# Nanobody mutations against a DUF861 domain-containing protein

The target was a DUF861 domain-containing protein from Paracoccaceae.

Target sequence: MSHPNVFALTPESSTLAKLEPCSVVPPEAVIDGNPQERGALLLESADGKMVVGIWECTPYAEVFESYPGDEFCQVLSGKVTLTDADGHESTFVAGDSYVVPKGFKGTFRVVESMRKYYALYTG

Starting nanobody, numbered sequentially along the chain: QVQLVESGGGLVQAGDSLRLACAASGITGGNATMGWFRQAPGKEREYIARIIWATGITYYADSVKGRYTISRDNAKNTAYLQMNSLKPEDTANYYCAAYVLKMTSYGLTRLDYWGQGTQVTVSS

In silico complex, binder last:
């Protein structure tokens, strides 16, 4: 069989994935806490411009000066807030999904240790 | 410290098969992709294949599709390139590469690591 298989992205799949320590968050962007990240890259497009994966992290906060791509996220556990440049705060918990558009400026805070599926397009 | 060590190169006859291995150390897995490139004398380095470490999803360049297979052994932290039906034009130095995704304020960046290469020579 030479055709690729479907890879399920269910809440159960996220608990079965082997997540490894990672360092996606730039240290200079951190304004609170000490992020302890784990993740797995599940898919990368042939041109490298789109990635899909799992990310989890302990409580911390970081500043986005201009988010580098368009991102869709589905929160699987925990609690996260995003605060825009005008001070509007949005809170997301397990079962919620959100998007971060390219160029977003604001604060990203993991309030309770969280896990998410994400899809990020940088092209 | 990330290190990639290729092995399995050598001199073979046209039509033969050969299996290359790339042993990795210092990579902690989940956000990694491993791949193979080759460079023939006087030519630019050519992408051959890559594998997403966590899922095993593979990609191939058109030039080798159907003849080469990339695979991985997570327990040994090793990627393999099985090369079948070798032709003289497959003669090249073969390089293992690994890259790890990192997000910066300027975009998604890859930290690239390269092995020293292993020579494959296919005689007619």
């Amino acid at each position: 069989m030479s055709h690729p298989n479907v890879f399920a992205l269910t809440p159960e799949s996220s608990t079965l994935a082997k997540l490894e320590p990672c360092s996606v968050v730039p240290p200079e962007a951190v304004i609170d806490g000490n992020p302890q990240e784990r993740g797995a890259l599940l898919l990368e497009s042939a041109d490298g411009k789109m990635v899909v994966g799992i990310w989890e992290c302990t409580p911390y906060a970081e500043v986005f000066e201009s988010y580098p791509g368009d991102e869709f996220c589905q929160v699987l556990s925990g609690k996260v807030t995003l605060t825009d440049a005008d001070g509007h705060e949005s809170t997301f918990v397990a079962g919620d999904s959100y998007v971060v558009p390219k160029g977003f400026k604001g604060t990203f805070r993991v309030v309770e240790s969280m896990r998410k599926y994400y899809a990020l397009y940088t092209g | 410290q990330v290190q990639l060590v290729e092995s399995g190169g050598g001199l073979v006859q046209a039509g033969d098969s050969l299996r290359l291995a790339c042993a990795a150390s210092g990579i902690t897995g989940g956000n990694a992709t491993m791949g193979w490139f080759r460079q023939a004398p006087g030519k630019e380095r050519e992408y051959i294949a890559r594998i997403i470490w966590a899922t095993g999803i593979t990609y191939y360049a058109d030039s080798v599709k159907g003849r080469y297979t990339i695979s991985r052994d997570n327990a040994k932290n090793t990627a393999y390139l099985q090369m079948n039906s070798l032709k003289p034009e497959d003669t090249a130095n073969y390089y293992c590469a690994a890259y790890v995704l990192k997000m910066t304020s300027y975009g998604l960046t890859r930290l690239d690591y390269w092995g020293q290469g292993t020579q494959v020579t296919v005689s007619s």

All structures and outcomes below were predicted by a structural model and, though plausible, remain unverified by experiment.

## Step 1: arginine 50 to serine

Binder Arg50, in CDR2, became serine. Its contacts were unknown, since the starting design, the first reference, could not be placed reliably on the target. The variant ranked lower. Its placement was also uncertain, so no contact explained the drop.

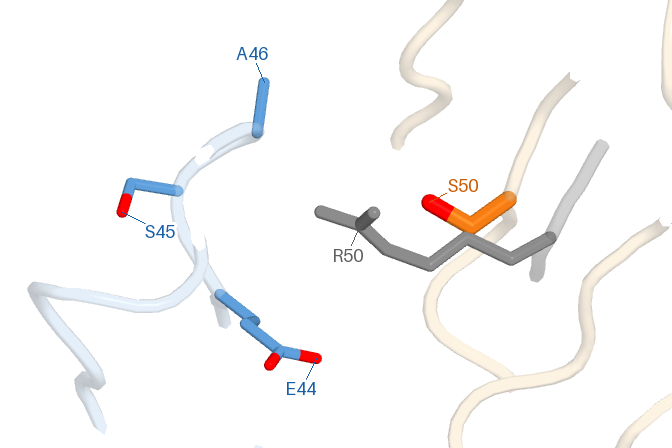
Arginine 50 (gray) to serine (orange), with target Glu44, Ser45 and Ala46 in blue. Dashes in these pictures mark polar contacts in a single prediction; the discussion ignores those that don't recur across predictions.

## Step 2: leucine 101 to threonine

In CDR3, threonine replaced Leu101, whose partners were likewise undefined. The ranking stayed about level. Thr101 hydrogen-bonded to target Glu44, but that apparently offered too little to improve on the starting design.

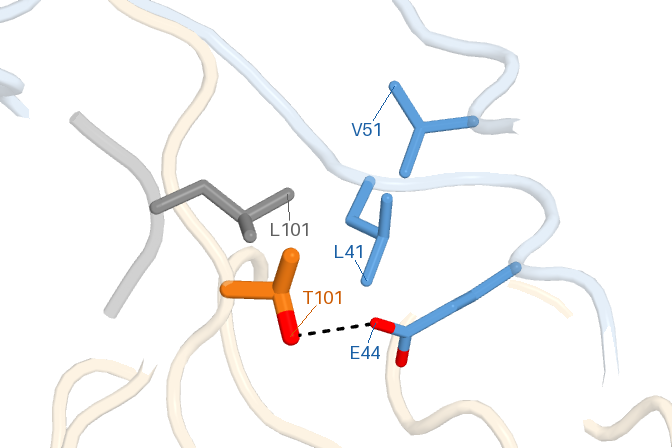
Leucine 101 to threonine, with target Leu41, Glu44 and Val51.

## Step 3: alanine 54 to methionine

Ala54 of CDR2, also without assignable contacts, was lengthened to methionine. This design ranked alongside the reference and was not kept. Met54 lay against target Lys18, Ala40 and Leu42, suggesting that nonpolar contact here was not enough by itself.

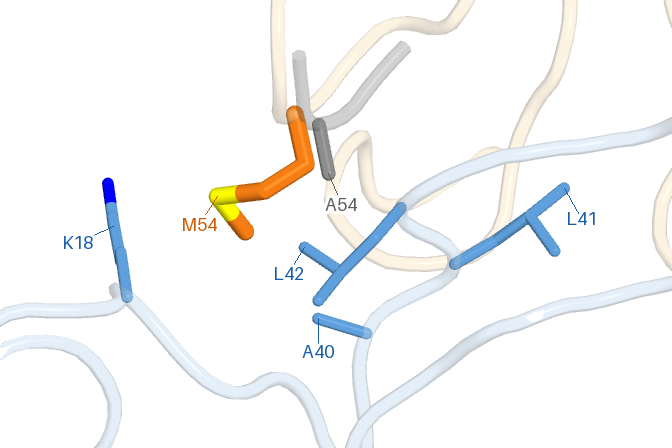
Alanine 54 to methionine, with target Lys18, Ala40, Leu41 and Leu42.

## Step 4: glycine 30 to serine

Gly30 in CDR1, with no defined partners, became serine. The design ranked far higher and became the reference.

Ser30 hydrogen-bonded to the backbone of target Lys18, nestled against Glu20 and Ala40, and paired its own backbone with that of Leu41, on a target strand. A small hydroxyl side chain probably suited the space between the target's loop and strand, while replacing flexible glycine may have steadied CDR1.

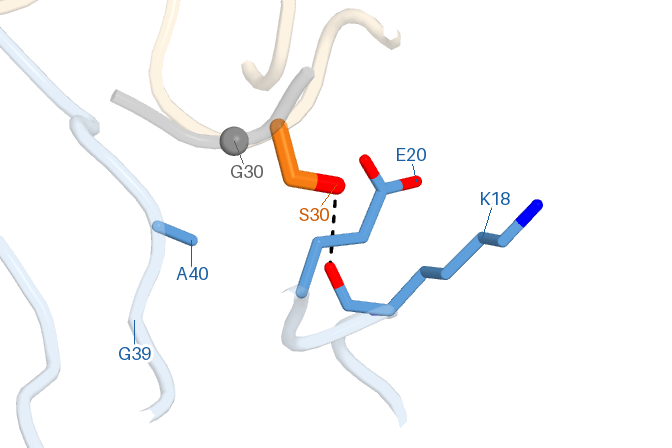
Glycine 30 to serine, with target Lys18, Glu20, Gly39 and Ala40.

## Step 5: tyrosine 59 to valine

Valine replaced CDR2's Tyr59, which had covered target Glu44, Ser45 and Ala46 and hydrogen-bonded to the Glu44 backbone. The result ranked lower. Val59 reached only Ala46, so the loss probably reflected both the missing hydroxyl and the smaller packing surface.

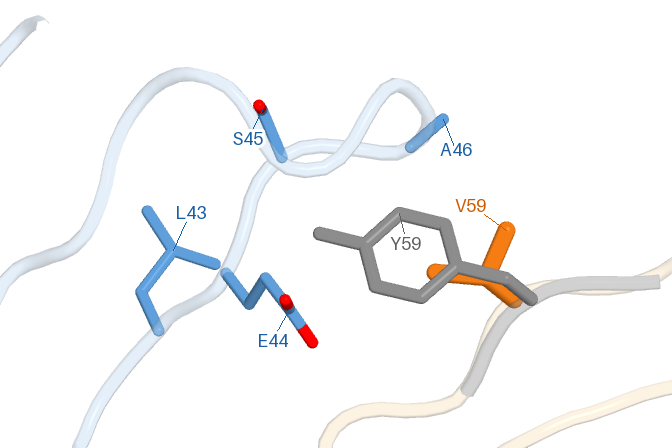
Tyrosine 59 to valine, with target Leu43, Glu44, Ser45 and Ala46.

## Step 6: isoleucine 57 to phenylalanine

Ile57 in CDR2, which had rested on target Leu43, became phenylalanine. The ranking hardly moved, and isoleucine stayed.

The ring kept Leu43 and added target Asn5, Val6 and Phe7, while binder Leu108 reached target Thr122. However, target Glu44 lost its salt bridge with binder Arg50 and its packing with binder Tyr59. Gains and losses may have cancelled.

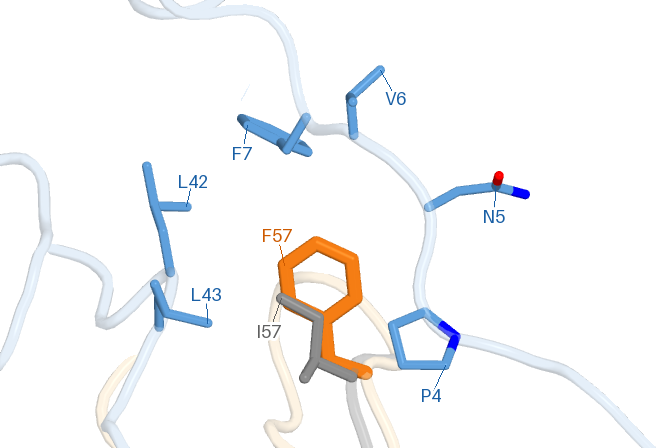
Isoleucine 57 to phenylalanine, with target Asn5, Val6, Phe7 and Leu43.

## Step 7: isoleucine 52 to asparagine

Asparagine replaced Ile52 of CDR2, which had lain along the target strand from Leu41 to Glu44. This variant ranked far lower. Asn52 hydrogen-bonded to the Leu41 backbone but packed only against Leu42. A polar amide was probably a poor substitute for a hydrophobic side chain on this leucine-rich stretch.

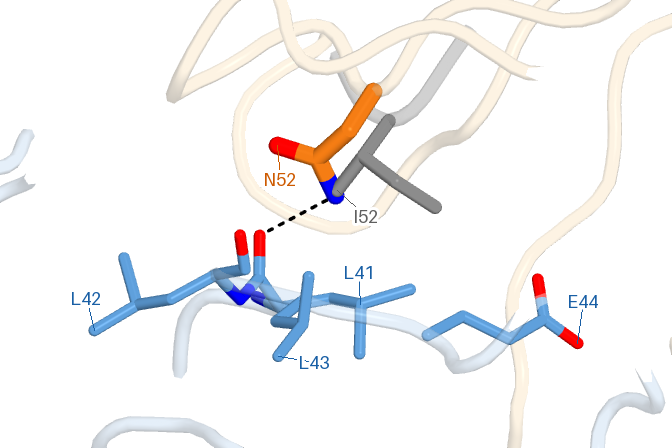
Isoleucine 52 to asparagine, with target Leu41 through Glu44.

## Step 8: glycine 29 to phenylalanine and methionine 103 to phenylalanine

Gly29 in CDR1 and Met103 in CDR3 both became phenylalanine. Gly29 had grazed target Glu20, while Met103 had contacted target Val24 and Pro68 and paired backbones with Val24. Together, the mutations ranked lower.

Phe29 still only grazed Glu20. Phe103 touched target Val24 and Leu120 without the backbone pairing. Binder Thr33 gained a hydrogen bond to target Glu44, but binder Asn31 lost its bonds to the target backbone at Glu20, Pro21 and Gly39. Added bulk may have displaced the loops, though neither mutation could be blamed alone.

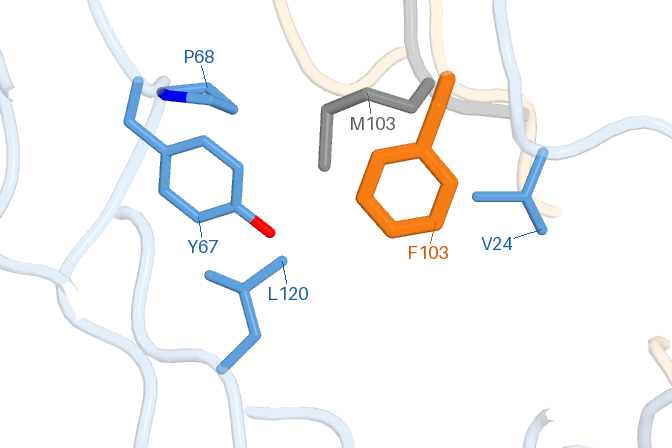
Methionine 103 to phenylalanine, with target Val24, Tyr67, Pro68 and Leu120.

## Step 9: threonine 28 to leucine and threonine 104 to glutamate

CDR1's Thr28 became leucine and CDR3's Thr104 became glutamate. They had only brushed target Glu20 and Pro26, respectively. The pair ranked lower than the reference.

Leu28 found no lasting partner, and Glu104 skimmed target Pro26 and Pro68. An unpacked leucine or a charge beside nonpolar prolines could have been unfavorable, but such faint contacts left the cause unclear.

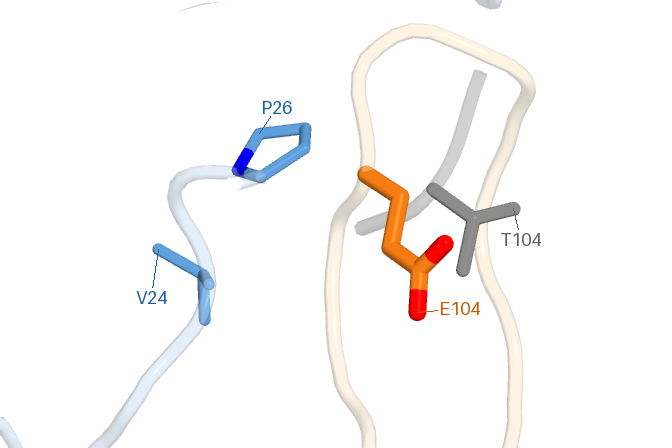
Threonine 104 to glutamate, with target Val24 and Pro26.

## Step 10: serine 30 to tryptophan

Tryptophan replaced binder Ser30, which had sat against target Glu20 and Ala40 and bonded to the backbones of Lys18 and Leu41. The design ranked far lower. It no longer had a dependable position on the target, probably because the large indole could not fit where serine had.

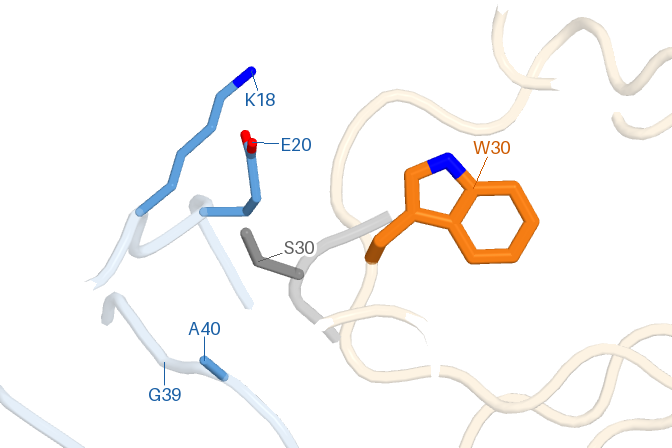
Serine 30 to tryptophan, with target Lys18, Glu20, Gly39 and Ala40.

## Step 11: threonine 55 to alanine

Thr55 in CDR2 was trimmed to alanine. It had contacted target Phe7 and Leu42 and hydrogen-bonded to the Leu42 backbone. A far lower ranking followed. The binder's placement became uncertain, suggesting that threonine's combination of hydroxyl and methyl groups had helped anchor CDR2.

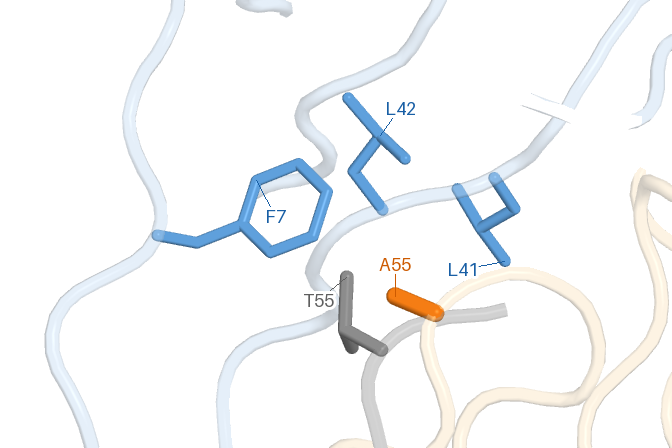
Threonine 55 to alanine, with target Phe7, Leu41 and Leu42.

## Step 12: serine 30 to aspartate

Binder Ser30, tucked among target Lys18, Glu20, Ala40 and Leu41, became aspartate. The variant ranked far lower, and no reliable arrangement of the complex emerged. Charged aspartate cannot donate a side-chain hydrogen bond as serine does, and Glu20 may have repelled it. Modest size alone apparently did not suffice.

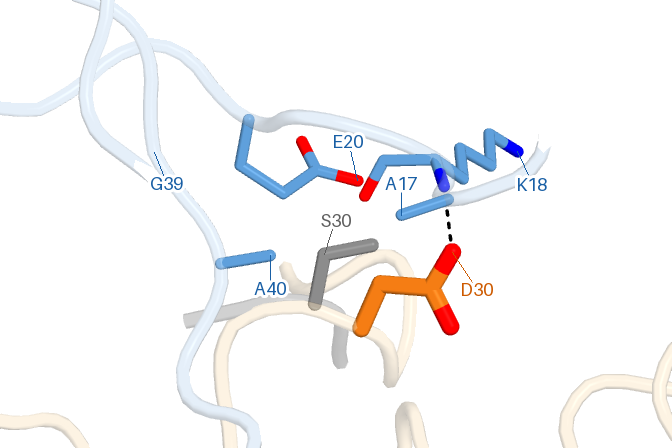
Serine 30 to aspartate, with target Lys18, Glu20, Gly39 and Ala40.

## Step 13: aspartate 112 to tyrosine

Asp112 of CDR3, which had no persistent contact with the target, became tyrosine. This design ranked far higher and took over as the reference.

Tyr112 had no stable target partner either. Elsewhere, binder Lys102 gained packing with target Ser23 and a hydrogen bond to its backbone, binder Met103 reached target Pro26, and binder Leu101 left target Leu41. The effect was probably indirect, perhaps through a changed CDR3 shape or the removal of negative charge near an acidic site.

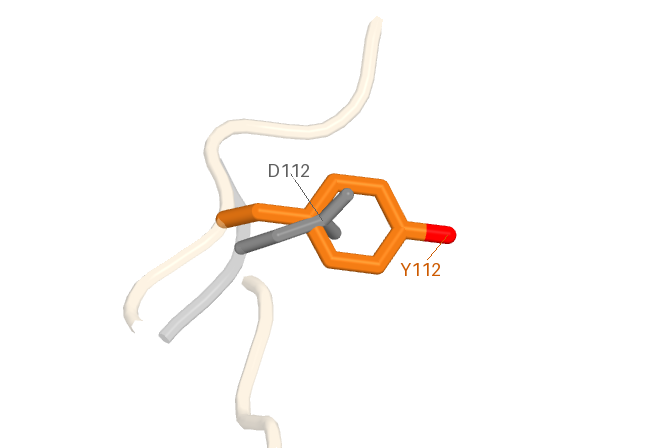
Aspartate 112 to tyrosine, with no target residue near enough to be drawn.

## Step 14: glycine 29 to phenylalanine and serine 105 to leucine

Binder Gly29, whose backbone now hydrogen-bonded to target Glu20, became phenylalanine, and CDR3's Ser105, which lacked a regular partner, became leucine. The combination ranked higher, and both mutations entered the reference.

Phe29 kept the backbone bond, and Leu105 settled against Glu28 in a target helix. Binder Asn31 lost its bond to the target Gly39 backbone, and binder Lys102 its packing with target Ser23. Leucine may have extended the interface along glutamate's nonpolar stem, but the mutations were not tested separately.

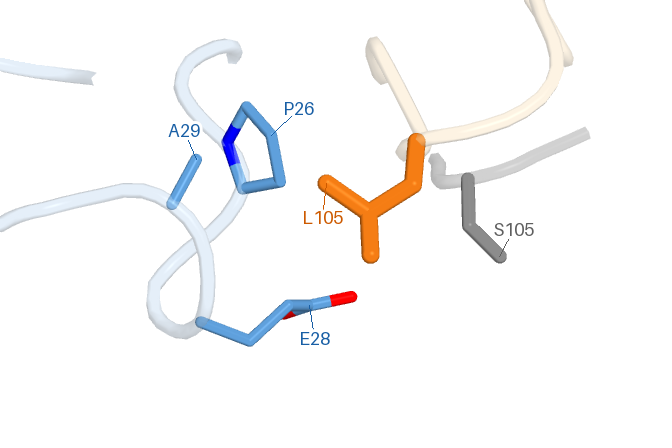
Serine 105 to leucine, with target Pro26, Glu28 and Ala29.

## Step 15: threonine 33 to arginine

Arginine replaced CDR1's Thr33, which had lightly touched target Leu41 and Glu44. The mutation sent the design far lower in the ranking.

Arg33 pressed against both residues and formed a salt bridge with Glu44. Binder Arg50, Ile52 and Ile57 gained packing, but binder Thr28, Ile52 and Tyr99 lost it with target Pro21, Leu43 and Glu44, respectively. The long side chain probably crowded an already occupied region.

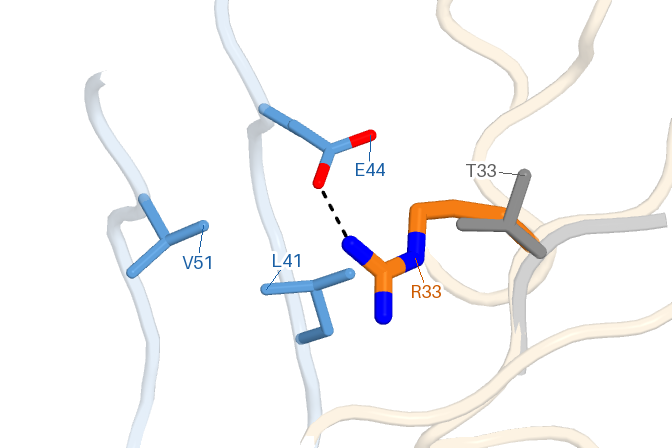
Threonine 33 to arginine, with target Leu41, Glu44 and Val51.

## Step 16: tyrosine 99 to arginine and tyrosine 106 to asparagine

In CDR3, Tyr99 became arginine and Tyr106 became asparagine. Tyr99 had leaned on target Glu44 and hydrogen-bonded to it, whereas Tyr106 had no consistent target contact. The double mutant ranked far lower.

Arg99 formed a salt bridge with Glu44 without the packing, and Asn106 stayed unengaged. Binder Leu101 and Leu105 gained contacts, but binder Thr28 lost hold of target Pro21, and binder Ser30 switched its hydrogen bond from target Lys18 to Gly39. Either tyrosine might have supported the loop arrangement, so the cause remained unresolved.

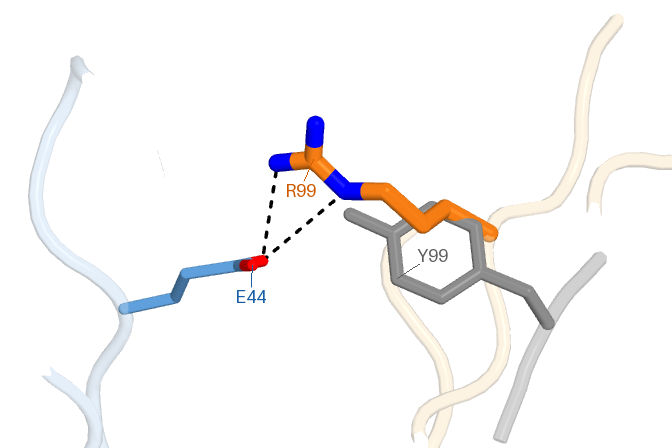
Tyrosine 99 to arginine, with target Glu44.

## Step 17: threonine 28 to histidine

Binder Thr28, by now resting against target Glu20 and Pro21 and bonded to the Pro21 backbone, became histidine. The rank was essentially unchanged, and threonine was retained. His28 kept the packing without the hydrogen bond, while binder Lys102 regained packing with target Ser23. The bond was probably minor or its loss was offset.

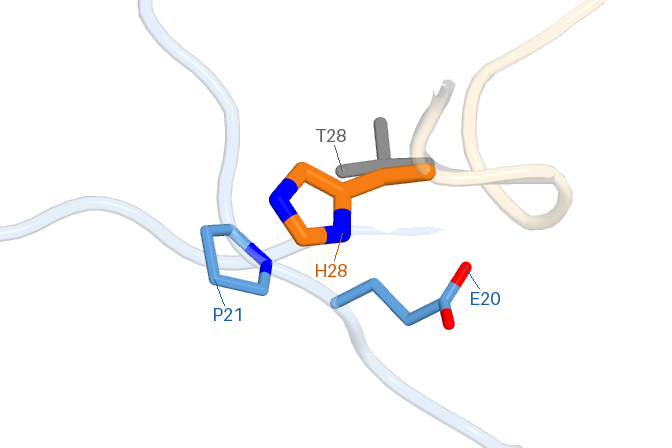
Threonine 28 to histidine, with target Glu20 and Pro21.

## Step 18: threonine 55 to aspartate

Aspartate replaced binder Thr55, which had still held target Phe7 and Leu42, including the Leu42 backbone. It ranked far lower than the reference. Asp55 made only glancing contact with target Phe7, Leu42 and Leu43, and binder Met103 lost target Pro26. Like alanine, aspartate lacked threonine's hydroxyl, and its charge probably suited this hydrophobic patch poorly.

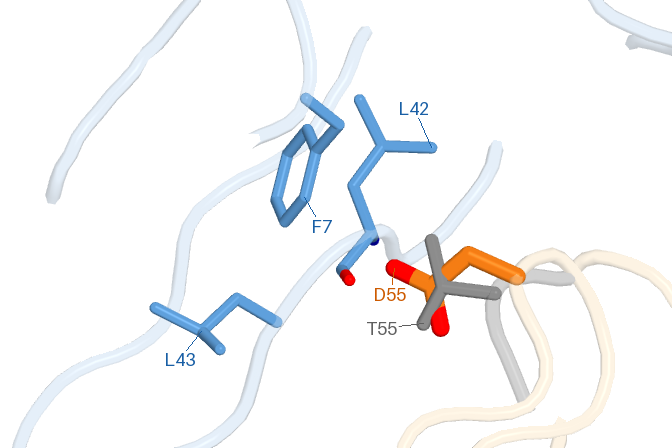
Threonine 55 to aspartate, with target Phe7, Leu42 and Leu43.

## The resulting design

The best design came from step 14 and carried glycine 29 to phenylalanine, glycine 30 to serine, serine 105 to leucine and aspartate 112 to tyrosine. It ranked far higher than the start, with a confidently predicted interface.

Final sequence: QVQLVESGGGLVQAGDSLRLACAASGITFSNATMGWFRQAPGKEREYIARIIWATGITYYADSVKGRYTISRDNAKNTAYLQMNSLKPEDTANYYCAAYVLKMTLYGLTRLYYWGQGTQVTVSS

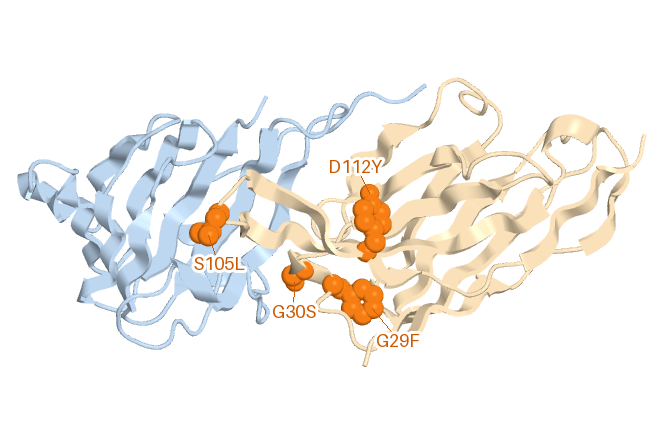
The whole final complex, with the target pale blue, the binder pale orange and side chains that differ from the start as orange spheres.

## What the predictions favored

The predictions favored a binder that followed the target strand from Gly39 to Glu44 and hydrogen-bonded to the neighboring backbone. In CDR1, this called for a small, neutral hydrogen-bond donor at position 30, where serine outranked glycine, tryptophan and aspartate, with binder Asn31 adding further bonds. In CDR2, it meant hydrophobic Ile52 on the strand's leucines and Thr55, which combined packing with a hydrogen bond to the target backbone.

Around target Glu44, the preferred binder residues were aromatic Tyr59 and Tyr99, with Arg50 and Arg110 supplying salt bridges. Along CDR3, flexible Met103 paired with target Val24, and Leu105 reached target Glu28, although neither was varied alone. Tyrosine was strongly favored over aspartate at binder position 112, despite lacking steady target contact.

The predictions argued against bulk or negative charge at binder position 30, a polar amide at 52, alanine or aspartate at 55, and shortened side chains at 50 or 59. They also disfavored further arginines around target Glu44: both designs that added one made a salt bridge, yet disturbed other contacts and ranked far lower.